The target is a putative pre-16S rRNA nuclease from Bacteroidota, a protein whose name ties it to the maturation of ribosomal RNA. The sequence shown may be one domain of it.

Target sequence: MARILAIDFGTKRTGIAVSDRGRMIATPLETIEGQYLHSWLENYFTKEPVDTIVVGEPKRMNGQASGPAEALENFVRFITKKYPDKKIVRQDERFTSLIAKQTLITAGASKKQRQDKKKLDTISAVIILQDYMSANPG

The site is built mainly from two target helices. One offers I99, Q102, T103, T106 and A107; the other runs from K119 through I123, V126 and I127 to Q130, D131, S134 and A135. Beside them lie a strand edge, A26 to P28, and a loop containing M24 and I25. The surface is thus a greasy groove with polar and charged residues towards its ends.

The binder is a 90-residue minibinder, and two of its helices face the target.

Starting binder sequence: SNEEEEILMEQKIILVIMLRLRIMDIEEFLDKYRKGLLSKEEIKFRLRKIEKQRENIKYFIKQYGNEELAPLIEKAEELFKQADEVFAEV

Structure prediction before any mutation:
Amino acid sequence: MARILAIDFGTKRTGIAVSDRGRMIATPLETIEGQYLHSWLENYFTKEPVDTIVVGEPKRMNGQASGPAEALENFVRFITKKYPDKKIVRQDERFTSLIAKQTLITAGASKKQRQDKKKLDTISAVIILQDYMSANPG
Amino acid sequence: SNEEEEILMEQKIILVIMLRLRIMDIEEFLDKYRKGLLSKEEIKFRLRKIEKQRENIKYFIKQYGNEELAPLIEKAEELFKQADEVFAEV
């Protein structure tokens, strides 16, 4: 079975999580520096079967786009054109960073671990993916 | 070692995420069910989904649960039991 990949997109850093082939468990995979994201994705897709890409979408209170939102839109447009056979899904992630920090506290993470931005990025991607899979069993 | 501690911490984080998401999903289901907002077909679908999710998470609770996570685990287990009660009603 093909995997689901979740992306917590950022212009500087992007967090990646991946599902198992049973699509039940989301696992942190990697944090990618911005300039390497496209090549990383291309390489990963040659090695692993992925049929769905879930992209986190921060929604603003008034819905207005900003510079980071424009970069996200450009990224989604790029992957949609480049990977027409893959399903592209946008998932609400407005409070994912706060939930990620609270999750680390609950799990007993050290102060150093809670302040690790790369860890937070991958945990945010895990939350996005697990939330998507919970709403879309199967 | 630091590597072993990181692996264990990662697994605990995944368990916390799974527990919180299951709690939210079941609470939303139960609220809608009790308000009469769900069709019979949707109730059956949601209950089967919850049962499968319960089986999947049992292993992780057994392997990675601890006293720090007990309140969260107990909350999730209570909600699974409430879903079982709905299943018995339908």

In helix 1 of the binder, M9, I13, V16 and I17 lie along the groove, with I14 against T27 and E10 against P28. R20, L21 and R22 continue towards Q102, T106, D131 and S134. Helix 2 adds K49 near P137, N56 near M24 and F60 near I25. Every structure and every binding outcome described here is a product of computation, not of experiment. Each trial is judged against the running best, which is the starting binder at first and changes only when a variant is predicted to do better.

Q: Is the K12V + V16Y variant worth pursuing for binding?

A: No, it is predicted to bind worse, so the starting binder remains the running best. Both residues are in helix 1. K12 only grazes the target's A107, while V16 nestles against T103, T106 and A107. The variant has no reliable modelled placement, so its new contacts cannot be read. One plausible reason is size: tyrosine is much larger than valine, and V16 sits among small target residues. The trial does not separate the two substitutions.

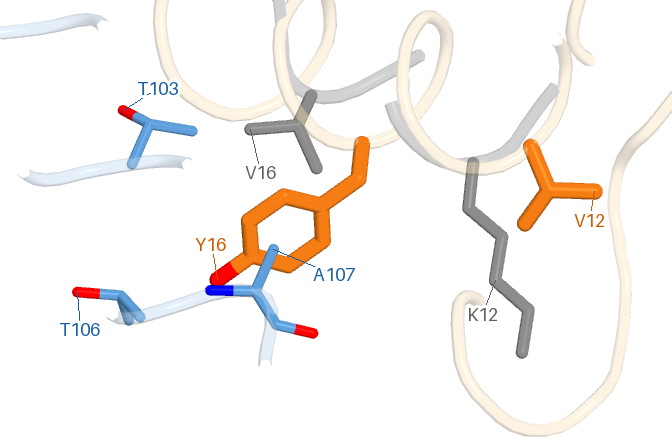
Close-up of K12V + V16Y, with the old side chains in gray, the new ones in orange and the target's T103, T106 and A107 in blue. Each close-up shows one of several predicted models, with close polar atoms joined by dashes; the text follows the consensus of the predictions, so the two can differ.

Q: Evaluate how E10A + I17N affects this binder compared with the running best.

A: It probably underperforms the reference, and the running best is unchanged. In helix 1, E10 rests against the target's P28, and I17 reaches T103, V126, I127 and Q130. The model again gives no trustworthy placement for the variant. I17N puts a polar side chain where a greasy one met V126 and I127, which may well be costly, though E10A could contribute too.

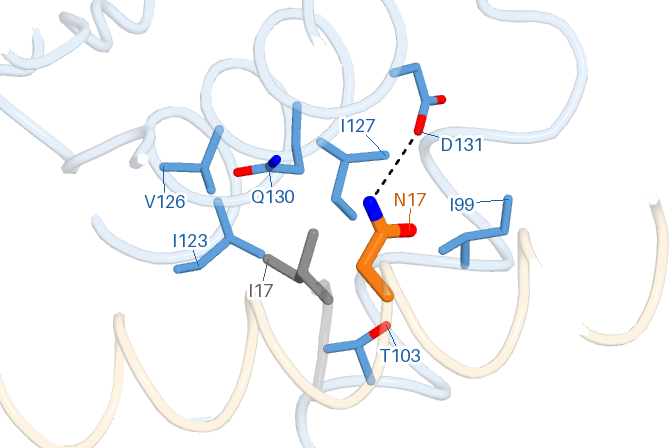
Close-up of I17N, with the target's I99, T103, I123, V126, I127, Q130 and D131.

Q: After K49H + N56F, does the binder bind the target more or less avidly?

A: Apparently neither; predicted binding looks unchanged, and the substitutions are not carried forward. Both positions are in helix 2. H49 stays against the target's P137, just as K49 does. F56 keeps N56's contact with M24 and adds I25, while R20 in helix 1 loses its contact with Q102. The extra greasy contact may simply be offset by that loss.

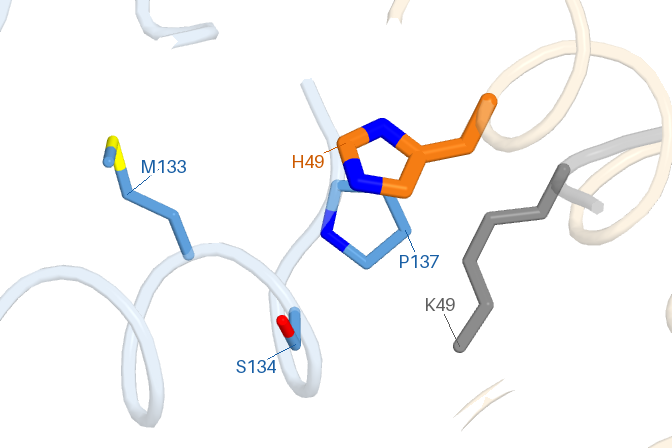
Close-up of K49H, with the target's M133, S134 and P137.

Q: Would M9L + E10Y + R20Q tighten or loosen the grip on the target?

A: Neither, likely; the prediction is level with the running best, which stays as it was. L9 keeps M9's contact with the target's A107 but gives up A109. Y10 still touches P28, and adds T27 and hydrogen bonds to the backbone of A26 and T27. R20 touches Q102 and hydrogen-bonds to T106, whereas Q20 hydrogen-bonds to T103 instead. Gains and losses may cancel here, and the trial cannot show what each substitution does alone.

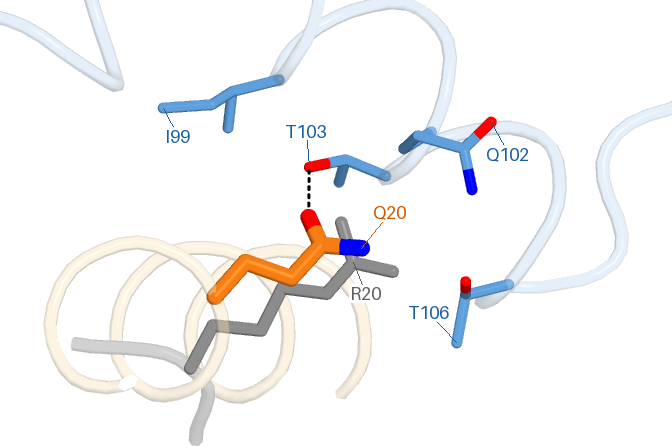
Close-up of R20Q, with the target's I99, Q102, T103 and T106.

Q: Is the F45I variant worth pursuing for binding?

A: Yes, it is predicted to bind better, and it becomes the running best. Yet F45, in helix 2, has no lasting contact with the target, and neither does I45. The contacts therefore don't explain the gain. An indirect effect within the binder is possible, but nothing here demonstrates one.

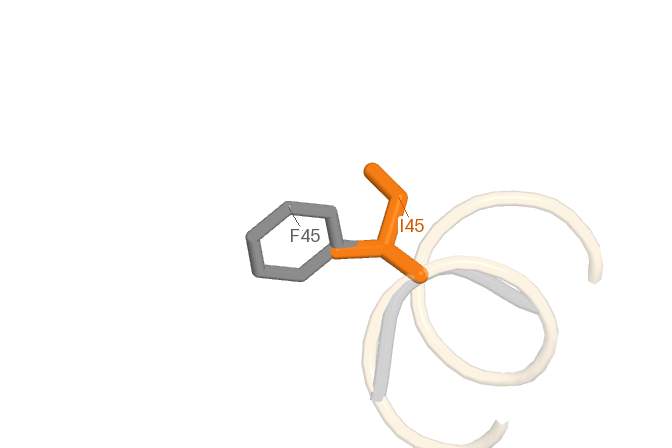
Close-up of F45I, with the old binder laid onto the new pose; no target residue is close enough to be drawn.

Q: Evaluate how R20I + Q53L + N56Q affects this binder compared with the running best.

A: It probably outperforms the reference, and all three substitutions are carried forward. In helix 1, R20 has a hydrogen bond to the target's T106; I20 gives that up and lightly brushes I99 and T103. In helix 2, L53 stays against S134 as Q53 did, and Q56 stays against M24 as N56 did. A greasy residue at position 20 may suit neighbouring I99 better than a charged one, but the gain belongs to the set, not to any one member.

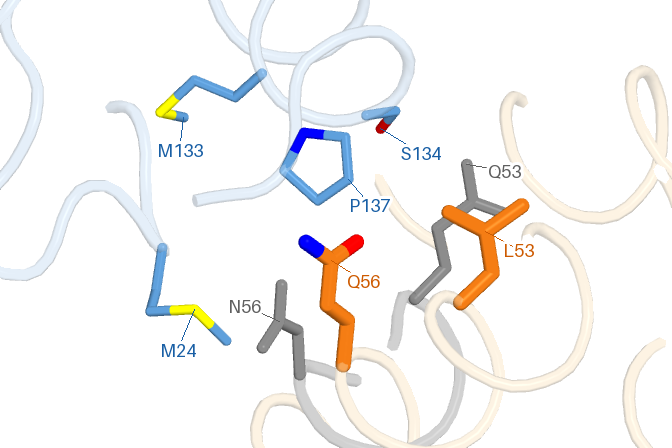
Close-up of Q53L + N56Q, with the target's M24, M133, S134 and P137.

Q: After M9S + K49Y, does the binder bind the target more or less avidly?

A: Less avidly, the model suggests, so the running best stands. M9 touches the target's A107 and A109, but S9 has no lasting contact. Y49 sits more firmly against S134 than K49, which only skims S134 and A135. Elsewhere, I20 gains T103 while I13 loses it. Serine is small and polar, so losing the greasy contact at position 9 is a likely cost, one that tyrosine's contact does not appear to repay.

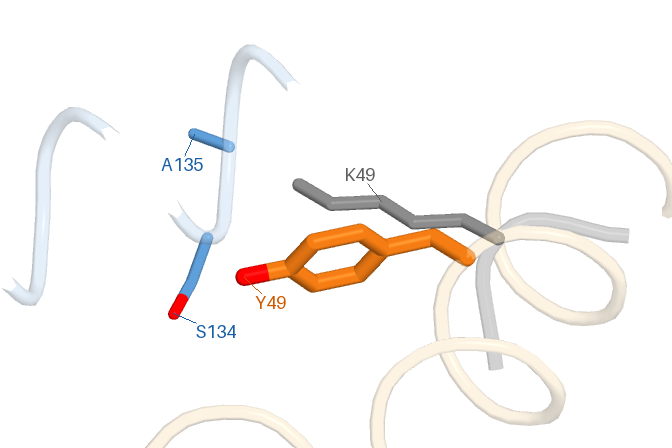
Close-up of K49Y, with the target's S134 and A135.

Q: Would I45F + K52R tighten or loosen the grip on the target?

A: Tighten it, according to the prediction, and the pair joins the running best. This restores the original phenylalanine at position 45, where it now brushes the target's A135; I45 had no lasting contact. K52 skims P137, and R52 settles against it more fully. Arginine's larger side chain may help it cover P137. Since F45I was also favoured on its own earlier, position 45 gives no simple rule: its effect may depend on the rest of the binder.

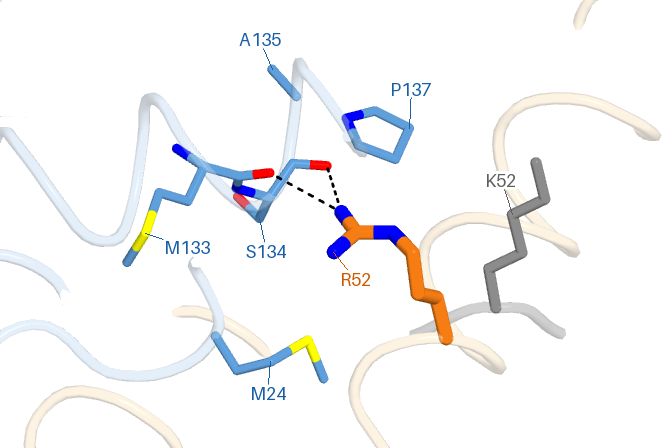
Close-up of K52R, with the target's M24, M133, S134, A135 and P137.

Q: Is the M9L + I23E variant worth pursuing for binding?

A: Yes, it is predicted to bind far better, and it becomes the running best. M9 touches the target's A107; L9 reaches A107, A109, Q113 and K119. Position 23, also in helix 1, has no lasting target contact before or after. E6 gains a salt bridge with K119, and I20 gains I99 and Q102, while R22 loses its hydrogen bond to S134 and L69 its contact with T106. The broader greasy contact at L9 probably helps, but the share due to I23E is unknown.

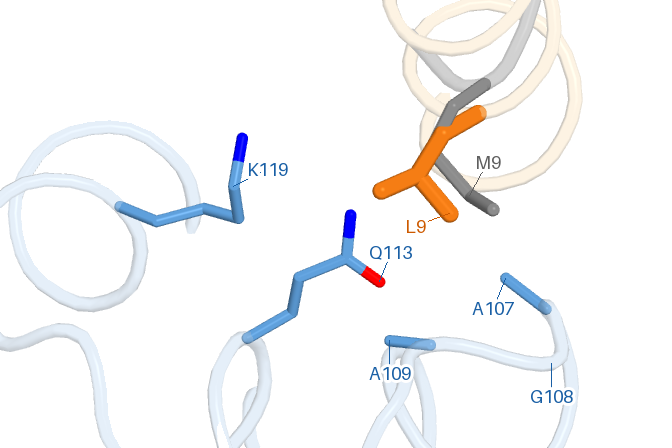
Close-up of M9L, with the target's A107, G108, A109, Q113 and K119.

Q: Evaluate how L9V + V16L affects this binder compared with the running best.

A: It probably underperforms the reference by a wide margin, and neither substitution is kept. The binder is modelled in a different pose. V9 meets the target's Q115 and L120 instead of A107, A109, Q113 and K119, while L16 meets V126 and I127 instead of T103, T106 and A107. All the side chains involved are greasy, so greasiness alone is evidently not enough; their changed size and shape may no longer suit the original fit.

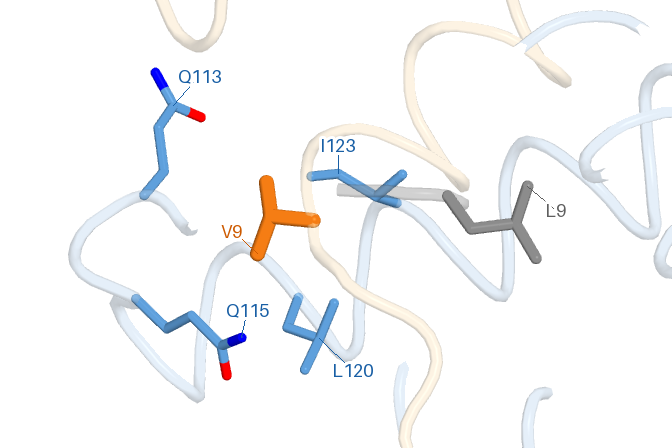
Close-up of L9V, with the old binder laid onto the new pose and the target's Q113, Q115, L120 and I123.

Q: After E10W, does the binder bind the target more or less avidly?

A: Apparently neither; predicted binding looks about the same, and E10 stays in the running best. E10 touches only the target's P28. W10 keeps that contact and adds K119, T122 and I123. The larger aromatic side chain covers more surface, yet this brings no predicted benefit, and the contacts don't show why.

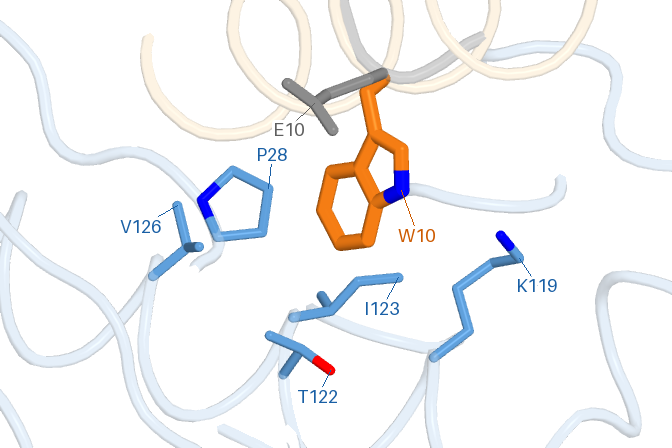
Close-up of E10W, with the target's P28, K119, T122, I123 and V126.

Q: Would L9E + L53N tighten or loosen the grip on the target?

A: Loosen it, and by a large amount in the prediction; the running best is unchanged. E9 loses all of L9's lasting contacts with the target's A107, A109, Q113 and K119. In helix 2, N53 only skims S134, where L53 sits firmly. E6 also loses its salt bridge with K119, I13 loses T103 and M18 loses I25. K12 gains a hydrogen bond to the backbone of A107, and K49 a contact with P137, without apparent rescue. Replacing greasy side chains with charged or polar ones is the likely problem, though the two cannot be separated.

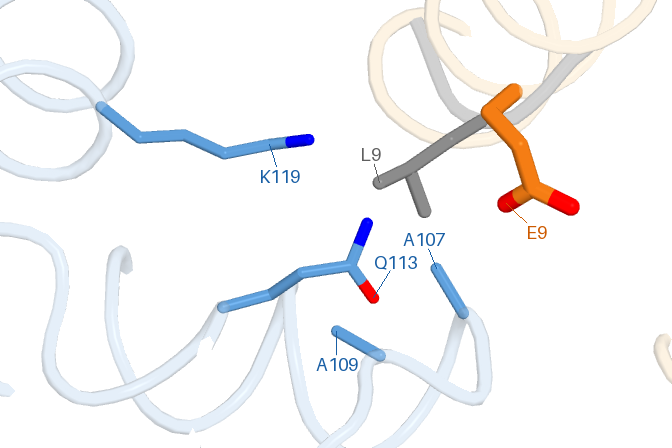
Close-up of L9E, with the target's A107, A109, Q113 and K119.

Q: Is the I13N variant worth pursuing for binding?

A: No, it is predicted to bind far worse, and I13 is retained. In helix 1, I13 lies against the target's T103, L104 and I123. With N13 the model finds no dependable placement, so the replacement contacts are unknown. This is a single substitution, so the predicted loss can be assigned to it. Asparagine is polar and probably a poor partner for L104 and I123.

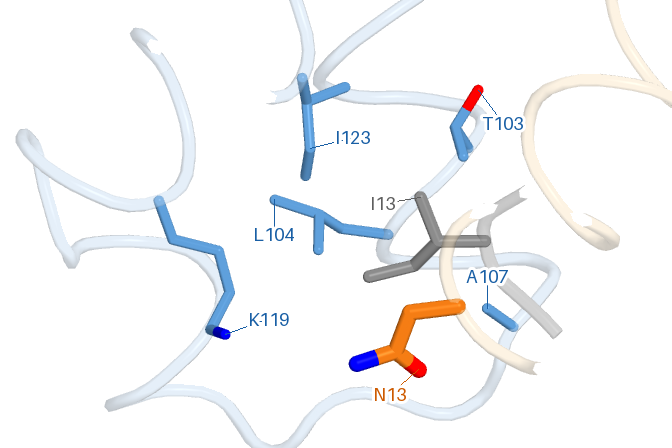
Close-up of I13N, with the variant laid onto the earlier design's pose and the target's T103, L104, A107, K119 and I123.

Q: Evaluate how V16I + L21I affects this binder compared with the running best.

A: It probably underperforms the reference by a wide margin, so V16 and L21 stay. Remarkably, I16 still touches the target's T103, T106 and A107, and I21 still touches Q130 and D131. The losses lie elsewhere: I20 leaves Q102, K49 loses its hydrogen bond to S134, and Q56 loses one to the backbone of M24. The slight changes in side-chain shape may disturb the fit, but the direct contacts do not explain so large a drop.

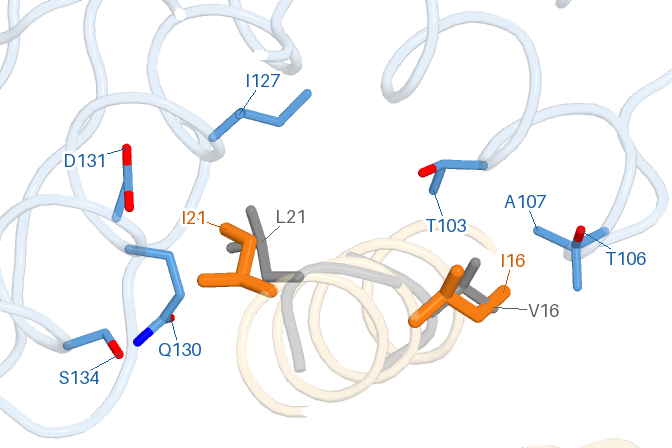
Close-up of V16I + L21I, with the target's T103, T106, A107, I127, Q130, D131 and S134.

Q: After V16S + M18Y + L53K, does the binder bind the target more or less avidly?

A: Far less avidly, it seems from the prediction, and the running best holds. V16 touches the target's T103, T106 and A107; M18 touches I25 and Q130; L53 touches S134. The variant has no placement firm enough to interpret. All three substitutions add polarity, and K53 adds charge as well, which may weaken greasy contacts, but their effects are entangled.

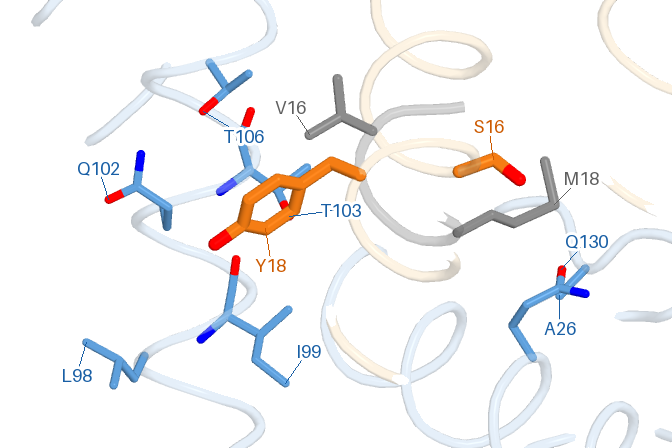
Close-up of V16S + M18Y, with the variant laid onto the earlier design's pose and the target's A26, L98, I99, Q102, T103, T106 and Q130.

Q: Would I20F + L21F tighten or loosen the grip on the target?

A: Loosen it, with a large predicted drop; neither phenylalanine is carried forward. F20 keeps the target's I99 but loses Q102 and T103. F21 keeps Q130 and D131 and adds I127. Around them, I17 gains Q130 and Y64 gains I25, but M24 loses I99 and K49 loses its hydrogen bond to S134. The binder's D25 also moves away from the like-charged D131, which does not rescue the variant. The added bulk may be hard to fit here.

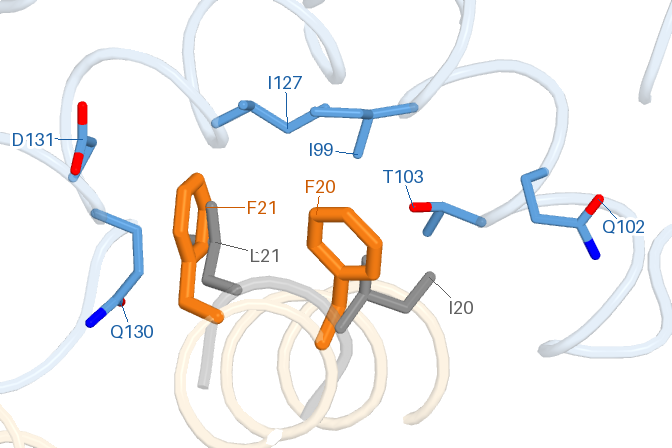
Close-up of I20F + L21F, with the target's I99, Q102, T103, I127, Q130 and D131.

Q: Is the R52I + F60S variant worth pursuing for binding?

A: No, it is predicted to bind far worse, so R52 and F60 remain. In helix 2, R52 now sits against the target's S134, whereas I52 moves to P137. F60 rests on I25, but S60 only skims M24 and I25. M18 loses I25, and I20 loses I99 and Q102. New hydrogen bonds, from K12 to the backbone of A107 and from R22 to Q130, do not make up for this. Serine's small, polar side chain probably covers I25 poorly, though R52I may share the blame.

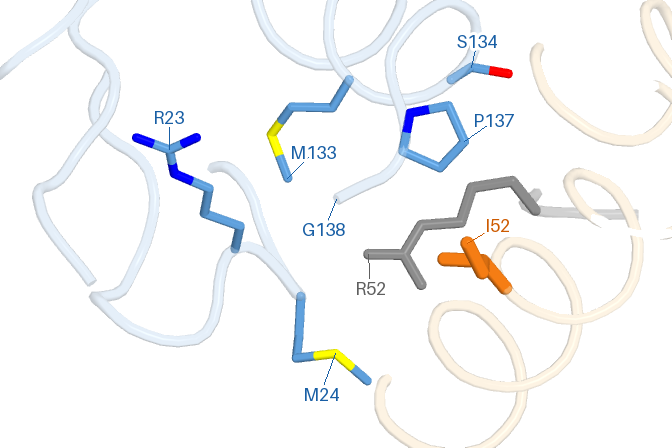
Close-up of R52I, with the target's R23, M24, M133, S134, P137 and G138.

Q: Evaluate how M24N affects this binder compared with the running best.

A: It probably underperforms the reference by a wide margin, and M24 is kept. The binder's M24, in helix 1, rests against the target's I99; N24 has no lasting contact. K49 also loses its hydrogen bond to S134. As the only substitution, M24N accounts for the predicted loss, plausibly because a polar side chain replaces a greasy one beside I99.

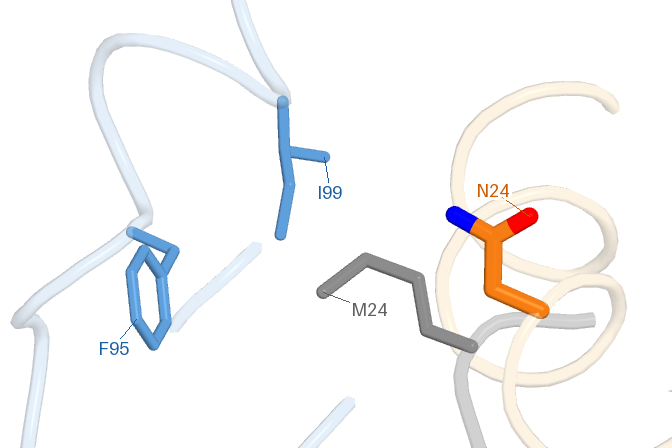
Close-up of M24N, with the target's F95 and I99.

Q: After M18N, does the binder bind the target more or less avidly?

A: Far less avidly, by the prediction, and the running best again stays as it was. M18, in helix 1, touches the target's I25 and Q130. N18 instead meets L104, within a different overall pose. This too is a lone substitution. Asparagine is shorter and more polar than methionine, so it is probably a weaker partner for I25.

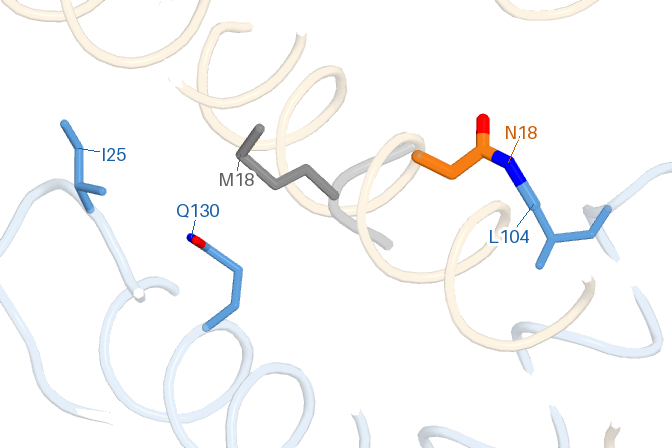
Close-up of M18N, with the target's I25, L104 and Q130.

Q: Which binder stands as the overall best, and what does it carry?

A: It is the M9L + I23E variant, predicted to bind far better than the starting binder. Relative to that start it carries M9L, R20I, I23E, K52R, Q53L and N56Q, with the original F45 restored.

Overall best binder sequence: SNEEEEILLEQKIILVIMLILREMDIEEFLDKYRKGLLSKEEIKFRLRKIERLREQIKYFIKQYGNEELAPLIEKAEELFKQADEVFAEV

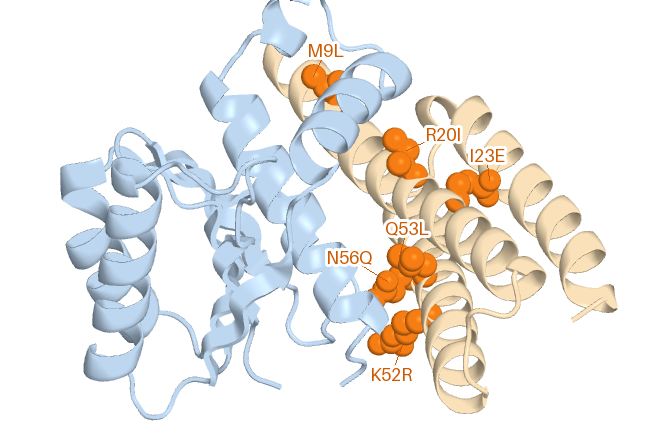
The whole final complex, with the target in pale blue, the binder in pale orange and the side chains that differ from the start as orange spheres.

Q: What does this target want from a binder?

A: The predictions favor a greasy ridge along helix 1, shaped to fit the groove. The clearest evidence comes from I13, M18 and M24, where asparagine alone brings a large predicted loss. Leucine looks best at position 9, where it spans A107 to K119; serine, valine and glutamate all appear in weaker variants, though always with a second substitution. V16 seems exacting, since larger and more polar replacements all accompany losses, again in combinations. I17, I20 and L21 are also best left greasy, and phenylalanine at 20 and 21 together is disfavored.

Helix 2 supports the edge of the site. The predictions favor leucine at 53 against S134, glutamine at 56 near M24 and phenylalanine at 60 against I25, but each was tested only alongside other substitutions. Arginine at 52 fares better than lysine or isoleucine, with the same caution. Charge has its place at the rim, where E6 pairs with K119 and K49 with D131. Position 10 is forgiving: tryptophan alone changes little. What to avoid, above all, is a polar side chain in the greasy groove, or an assumption that more bulk or more contact always means stronger predicted binding.